# Mutating a minibinder against a clostridial FeoA domain protein

The target was a FeoA domain protein from Clostridia.

Target sequence: MKNIMKLSEVPVNYTAKIINNHLKGLPKQRLLDLGIIKGSKIYVLRKSAWGDPTAYFVKGTCIALRVEEANNIEVELWD

Starting binder sequence: SSEEIRKAVKKMREVFVEPGENAGDTFILVVKGKKVRVYIPDENDSEEIYEFELDSEELKDEFYRALREEVGFSEEELEIMKEFAN

Structure prediction before any mutation:
């Protein structure tokens, strides 16, 4: 049984594996162009001072996403 | 240039530090070698792109210092970014 969760639910300093990217528009296209796809390892770096957005690190790229965007990325925890 | 660095960092600070700014704001920061690219997507299916090169040690120092001081990255996080840039 897979334990798929939203990227927004992954705690800071944890690593997850991307399962599905349901983002829309240019942000989705930018991630795909950078090779950030299903199976990519994504690390939750830190939350902003106000708790949103959250900074993520994946394949040398730092991405700041708000909760509503991170909710559109399905992941599983990386063991 | 310093002007390009300041513009890009200002945008990232606006996304990451400024409170109450709007849903949908993001940035994507890519550093490869001496080249920096920052994408600032907006809600209208468009984006701003800041692209410049860190051609000197002075510019490298300025850029990473600005990330630490204005955007809030830790020294450890900056070291990871520097490693991937190579």
């Amino acid at each position: 049984m897979k334990n798929i969760m939203k990227l927004s639910e992954v705690p800071v300093n944890y690593t997850a594996k991307i399962i599905n990217n349901h983002l829309k528009g240019l942000p989705k296209q930018r991630l795909l162009d950078l090779g950030i796809i299903k199976g990519s390892k994504i690390y939750v770096l830190r939350k902003s001072a106000w708790g949103d957005p959250t900074a993520y690190f994946v394949k040398g790229t730092c991405i700041a996403l708000r909760v509503e965007e991170a909710n559109n990325i399905e992941v599983e925890l990386w063991d | 240039s310093s002007e390009e660095i300041r513009k890009a960092v200002k945008k990232m600070r606006e996304v990451f530090v400024e409170p109450g700014e709007n849903a949908g704001d993001t940035f994507i920061l890519v550093v490869k070698g001496k080249k920096v690219r920052v994408y600032i997507p907006d809600e209208n299916d468009s984006e701003e792109i800041y692209e410049f090169e860190l051609d000197s040690e002075e510019l490298k120092d300025e850029f990473y210092r600005a990330l630490r001081e204005e955007v809030g990255f830790s020294e450890e996080e900056l070291e990871i970014m520097k490693e991937f840039a190579n």

All structures and binding effects described here, however plausible, were computed rather than measured.

## Variant 1: V15->A + E47->N + F73->L + E77->R

The combination V15->A + E47->N + F73->L + E77->R ranked far lower than the starting binder, which remained the working design. Originally, binder E47 formed a salt bridge with target R30, F73 lay against target L45 and C62, and E77 against target L45 and R46. Binder V15 only grazed the surface.

The variant could not be placed reliably on the target. Removing an acid beside one target arginine and adding a positive charge beside another probably hurt, but no single mutation could be blamed.

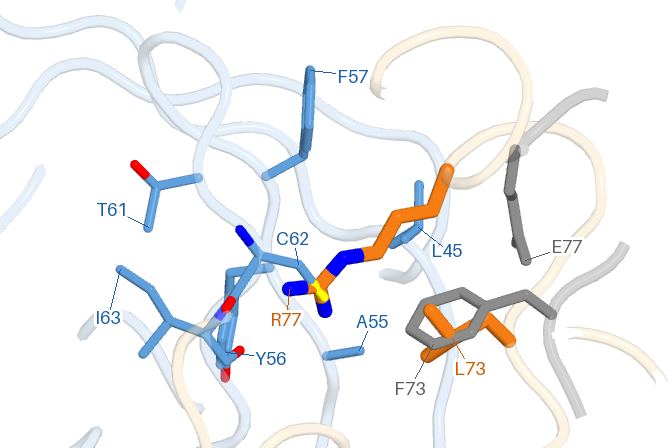
E77->R and F73->L overlaid on the earlier pose near target L45, F57 and C62, with old side chains gray, new ones orange and target residues blue. Throughout, dashed lines are the polar contacts of just the one model drawn; the discussion ignores those that don't recur across predictions.

## Variant 2: F16->Q

F16->Q, in the binder's first helix, gave a large predicted loss and was dropped. The phenylalanine had nestled among target R46, K47, S48, P53, A55 and A64, whereas with glutamine no dependable binding mode emerged. A flexible polar amide presumably could not replace a flat, nonpolar ring there, suggesting that F16 anchored the interface.

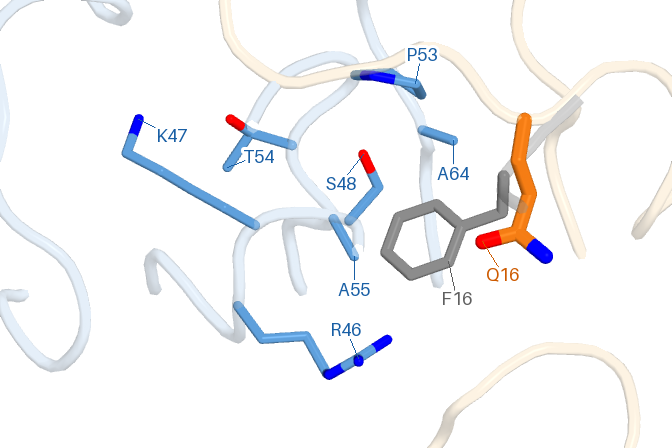
F16->Q overlaid on the earlier pose, among target R46, S48, P53 and A55.

## Variant 3: I80->L

I80->L left the ranking essentially unchanged and was not adopted. From the binder's third helix, either side chain rested on target F57. Binder F16 lost its contact with target A64, at no evident cost. The F57 ring seemed to accept either branching pattern in a hydrophobic partner of this size.

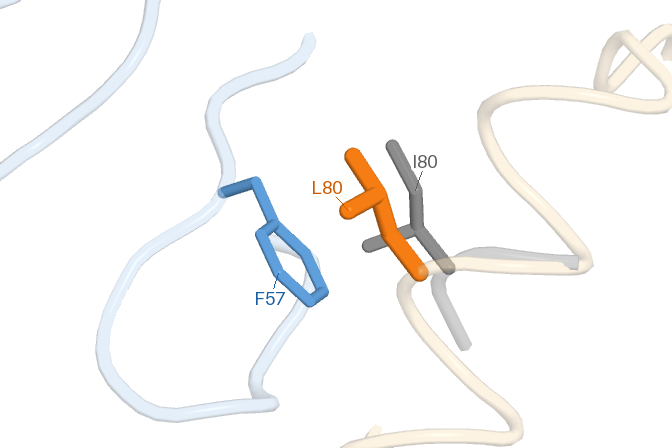
I80->L beside target F57.

## Variant 4: V15->H + F16->A + N22->K + F73->A

With V15->H + F16->A + N22->K + F73->A, the design was expected to be a much weaker binder, and it was discarded. Its position on the target was uncertain. Binder V15 and N22 had made little or no steady contact, but the alanines removed the F16 ring from its pocket and the F73 ring from target L45 and C62. Lost aromatic packing was a likely cause, consistent with variant 2, though the mutations were not separated.

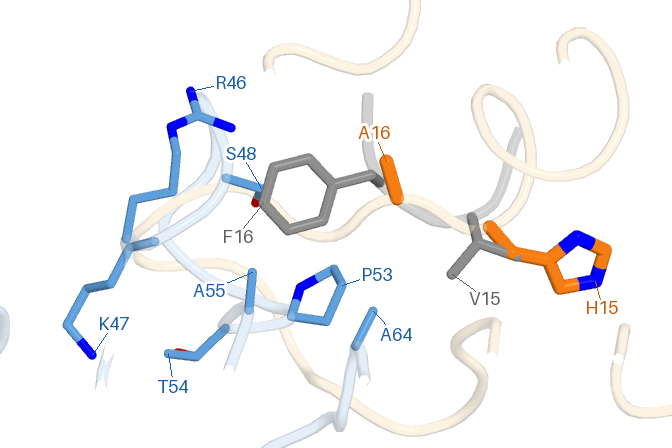
F16->A and V15->H overlaid on the earlier pose, near target S48, P53 and A64.

## Variant 5: D45->E

D45->E came out about level with the working design, so the aspartate stayed. In the binder's third strand, both acids merely brushed target L26. The extra methylene preserved the charge and reached no new partner.

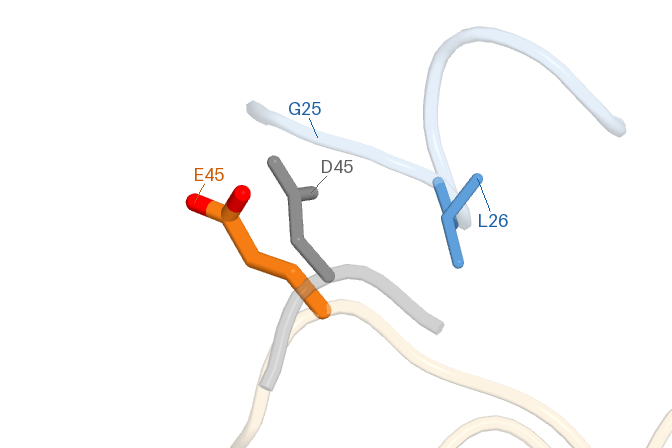
D45->E near target G25 and L26.

## Variant 6: E77->D

E77->D was predicted to boost binding and entered the working design. Glutamate, in the binder's third helix, had leaned on target L45 and R46 without forming a salt bridge. Aspartate kept the L45 contact and did form one with R46. The shorter side chain apparently put its carboxylate in a better place to meet the arginine, a reminder that charge pairing depends on geometry.

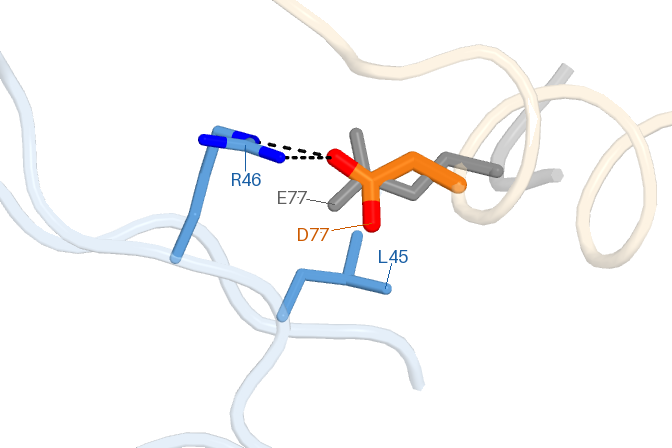
E77->D beside target L45 and R46.

## Variant 7: F16->W + D25->N + T26->N + Y39->F

F16->W + D25->N + T26->N + Y39->F was inferior by the score and was set aside. Binder W16 kept the same neighbours as phenylalanine, and F39 still lay against target R30. Binder N25 gave up the aspartate's salt bridge to target R66, making a backbone hydrogen bond instead.

At binder position 26, a hydrogen bond to the backbone of target A64 gave way to one with the backbone of R66, plus packing on L65 and E69. Binder M81 also lost touch with target C62. The missing charge pair or the bulkier tryptophan may have outweighed the new contacts.

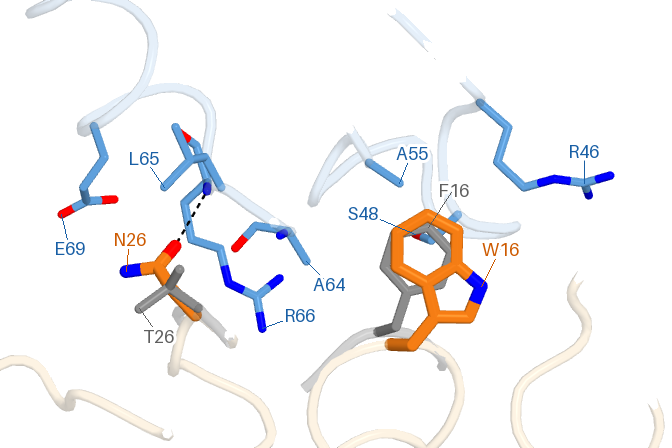
F16->W and T26->N with target R46, A64, L65, R66 and E69.

## Variant 8: P41->I

P41->I produced neither a predicted gain nor a loss, and the working design kept proline. That residue, in the binder's second strand, touched target P27, while isoleucine reached L26 as well. Binder D45 also settled against target G25 and L26, hydrogen bonding to the L26 backbone. However, target A64 lost its contact with binder F16 and its hydrogen bond from binder T26, so the changes may have cancelled.

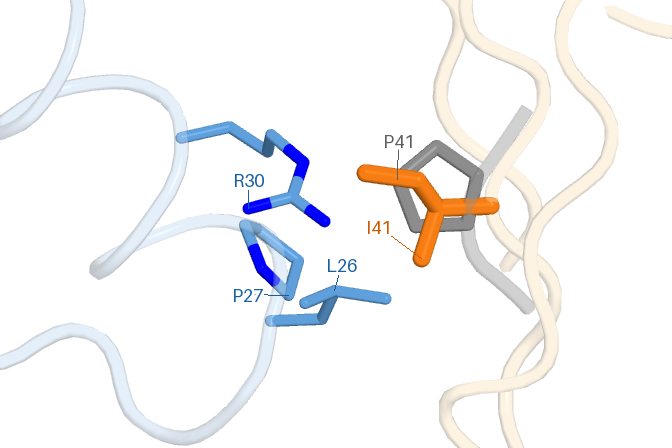
P41->I near target L26, P27 and R30.

## Variant 9: D45->Y

The ranking hardly moved with D45->Y, which was not retained. Tyrosine lay on target G25, where aspartate had only skimmed L26, and binder F73 picked up target A55. Since both a longer acid and an aromatic ring were tolerated, this position appeared to place few demands on its side chain.

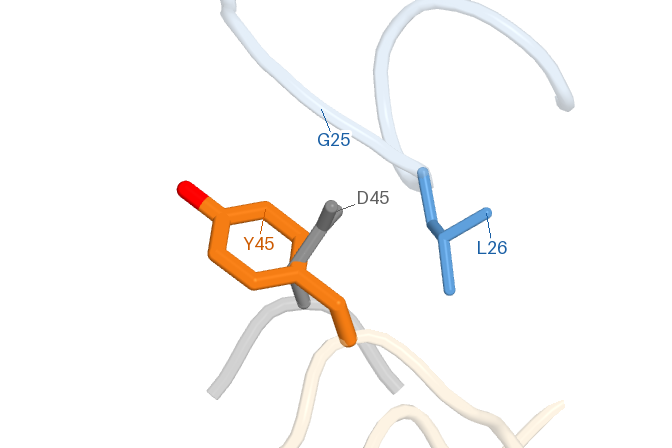
D45->Y beside target G25 and L26.

## Variant 10: F16->L + D25->S + T26->A + F73->Y

A large predicted loss followed F16->L + D25->S + T26->A + F73->Y, leaving the working design as it was. No trustworthy arrangement of the complex was found. The mutations removed the binder's F16 ring, the charge that paired with target R66 and the hydroxyl that bonded to the backbone of target A64. They also added a hydroxyl to the ring facing target C62. Earlier results made position 16 a suspect, but any of these could have contributed.

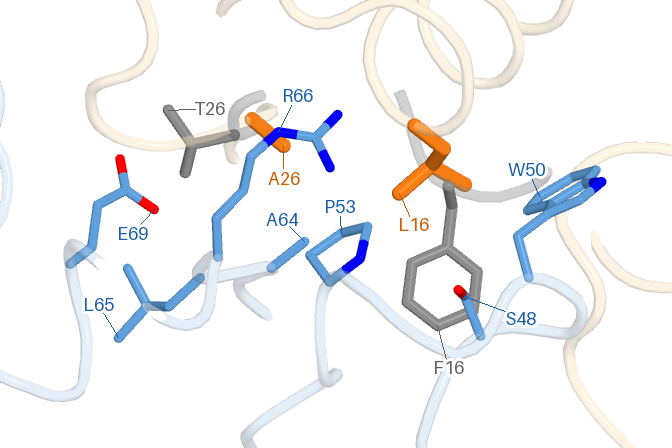
F16->L and T26->A with target S48, P53, A64 and R66.

## Variant 11: V30->I

V30->I ranked lower, so valine stayed in the binder's first strand. Isoleucine preserved the contact with target L34 and added T61, while binder F27 and F73 gained contacts with target C62 and L45, respectively. These additions did not explain the loss, although the larger side chain may have fitted with some strain.

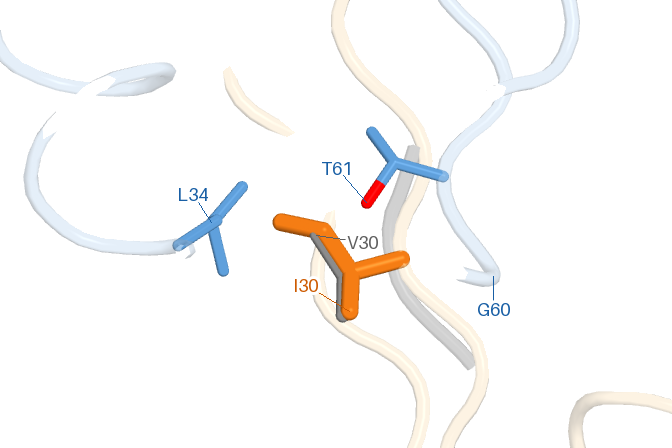
V30->I near target L34, G60 and T61.

## Variant 12: A23->G + T26->I + P41->I + I80->L

A23->G + T26->I + P41->I + I80->L was superior by the score, and all four mutations were carried forward. Binder I26 exchanged threonine's hydrogen bond to the backbone of target A64 for packing against P27, L65 and E69. Binder I41 again spanned target L26 and P27, with binder D45 settling onto G25 and L26. Binder L80 stayed on target F57, and G23 lightly touched target R66.

P41->I and I80->L had each been neutral alone, making the new hydrophobic packing at position 26 an attractive explanation. Still, a more flexible glycine loop or cooperation among the mutations could not be excluded.

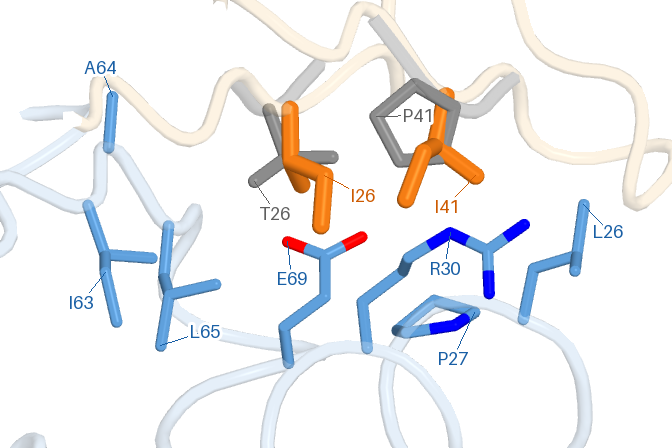
T26->I and P41->I with target L26, P27, L65 and E69.

## Variant 13: E47->F

E47->F was predicted to diminish binding and was rejected. In the binder's third strand, phenylalanine still touched target L26 but could not reproduce glutamate's salt bridge with R30. A new backbone hydrogen bond between binder F16 and target S48 evidently did not compensate. Complementary charge seemed more useful here than added hydrophobic surface.

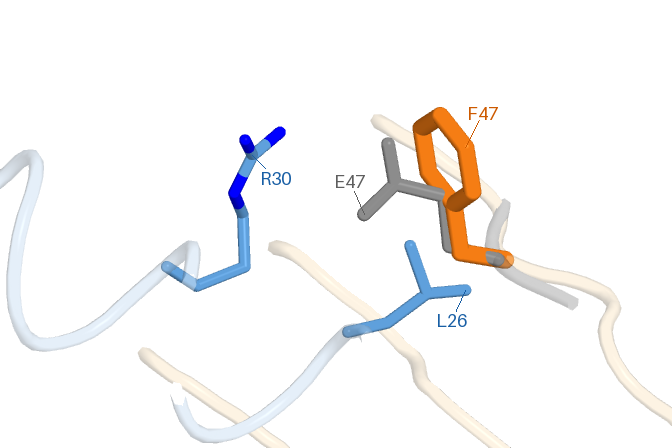
E47->F beside target L26 and R30.

## Variant 14: F16->L + Y39->F + E47->N + S74->R

F16->L + Y39->F + E47->N + S74->R ranked far lower, and none of it was kept. Binder L16 only grazed target S48 and P53, leaving most of the phenylalanine's contacts unmade. Binder N47 lost the salt bridge to target R30, although F39 stayed against that arginine.

Binder R74 gave up serine's hydrogen bond to target R46, and the salt bridge from binder D77 to R46 vanished too. Contacts of binder D45 with target G25 and binder M81 with target C62 were also lost. The damage probably combined a poorly filled pocket with disrupted charge pairing.

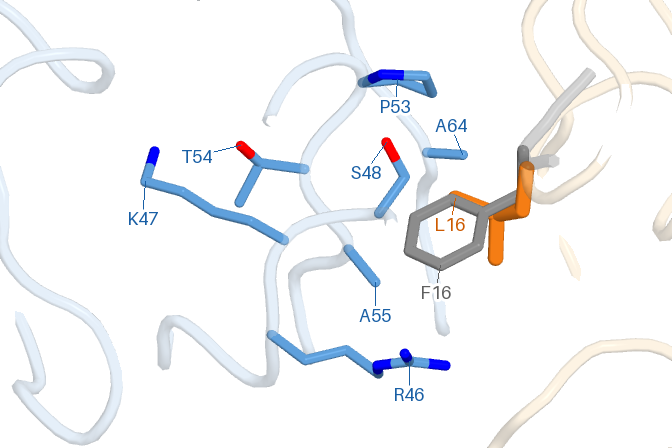
F16->L among target R46, S48, P53 and A55.

## Variant 15: F16->H

On its own, F16->H was far inferior by the score, so phenylalanine remained. Histidine sat against target D52 and P53 and hydrogen bonded to the D52 backbone, abandoning most of the old pocket. The binder shifted, and although its F27 gained target P53, its I26 left target L65.

The backbone hydrogen bonds from binder F27 to target A64 and binder L29 to target C62 also broke. A smaller, more polar ring apparently could not hold the orientation that allowed the two proteins' strands to pair.

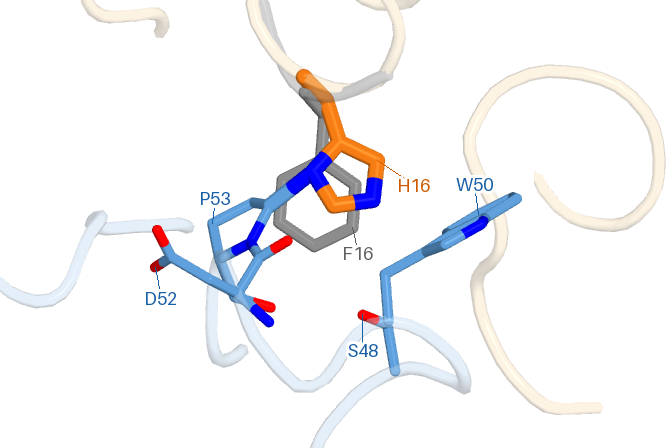
F16->H near target S48, W50, D52 and P53, with the old binder overlaid on the new pose.

## Variant 16: F84->Y

F84->Y made no appreciable difference to predicted binding and was not taken up. Near the end of the binder's third helix, both rings rested on target F57 and G60. The added hydroxyl seemed to be accommodated without finding a useful partner.

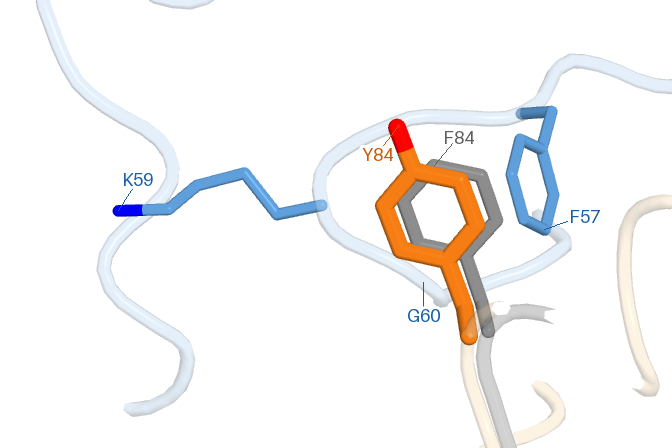
F84->Y near target F57, K59 and G60.

## Variant 17: Y39->I

Y39->I roughly tied with the working design, which retained tyrosine. The ring, on the binder's second strand, had lain against target R30, whereas isoleucine scarcely reached it. That packing therefore seemed to matter less than the salt bridge from binder E47 to the same arginine.

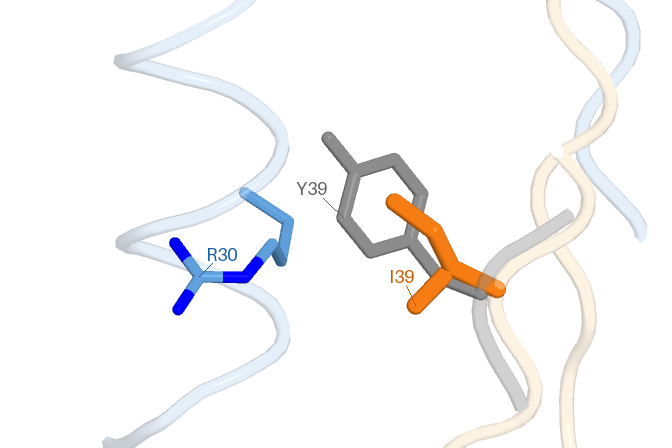
Y39->I beside target R30.

## Variant 18: M81->I

M81->I brought a predicted gain and joined the working design. Methionine had been touching target C62, while isoleucine lay on target F57, alongside binder L80 and F84. A compact side chain with fewer rotatable bonds may have packed there at a lower cost in flexibility. Contact with F57 alone was an incomplete explanation, since methionine had also touched it in the starting design.

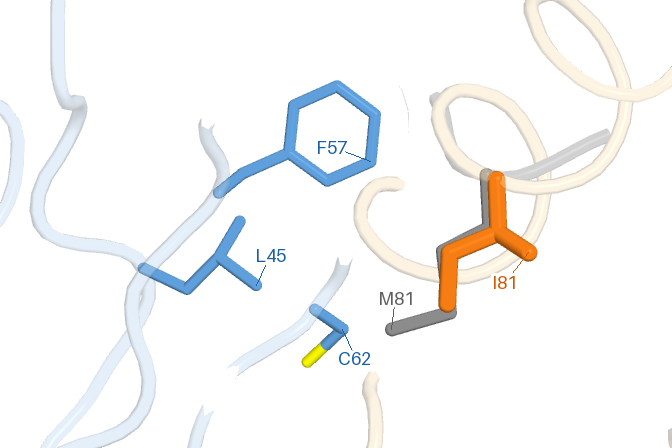
M81->I with target L45, F57 and C62.

## Variant 19: L29->I

The L29->I variant was expected to be a weaker binder and was not kept. Both residues, in the binder's first strand, packed against target C62 and shared a backbone hydrogen bond with it. Binder F16 even regained target A64, and binder N22 and G23 added backbone hydrogen bonds to target R66. The contacts did not account for the result, though branching nearer the backbone may have suited the paired strands less well.

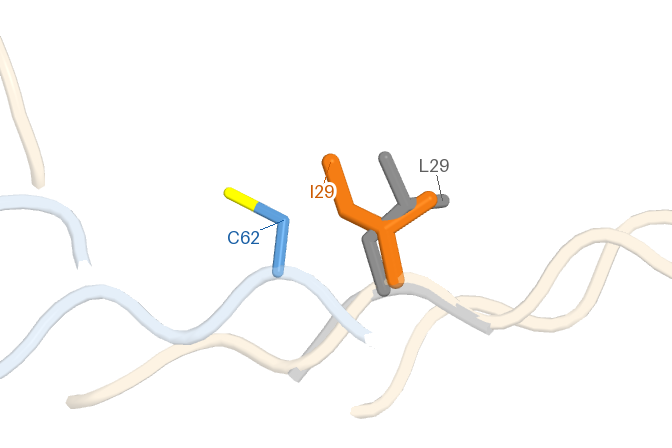
L29->I beside target C62.

## The final design

The best design came from variant 18 and carried A23->G + T26->I + P41->I + E77->D + I80->L + M81->I. It ranked far higher than the starting binder, and its interface was predicted with confidence.

Final binder sequence: SSEEIRKAVKKMREVFVEPGENGGDIFILVVKGKKVRVYIIDENDSEEIYEFELDSEELKDEFYRALREEVGFSEEDLELIKEFAN

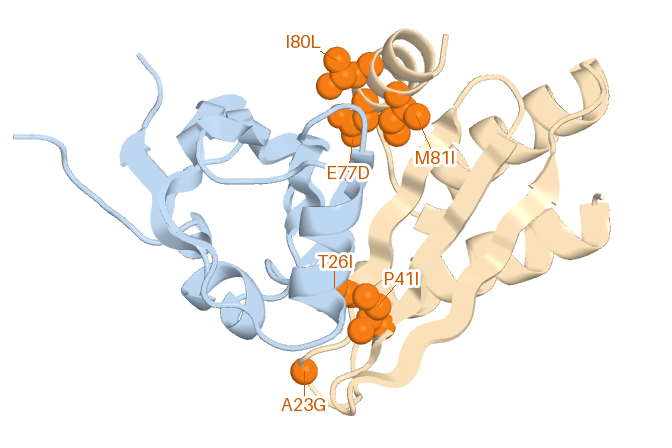
The final complex, with the target pale blue, the binder pale orange and side chains that differ from the start shown as orange spheres.

## What this target wants from a binder

The predictions favored phenylalanine at binder position 16, seated among target R46 to S48 and P53 to A55, together with backbone pairing of binder F27 and L29 to target A64 and C62. Around that core they favored hydrophobic packing, with binder L80, I81 and F84 on target F57. Binder I26 and I41, near target P27, belonged to a favorable combination, without individual proof of benefit.

The target's arginines were best met by acids: binder E47 for target R30, and the shorter D77 for target R46, which also had a hydrogen bond with binder S74. Binder positions 39, 45, 80 and 84 tolerated the single mutations tried.

The predictions argued most strongly against smaller or polar residues at binder position 16. They also disfavored removing the acid at 47 and putting isoleucine at 29 or 30. Positive charge near target R46 looked risky as well, although it was tested only alongside other mutations.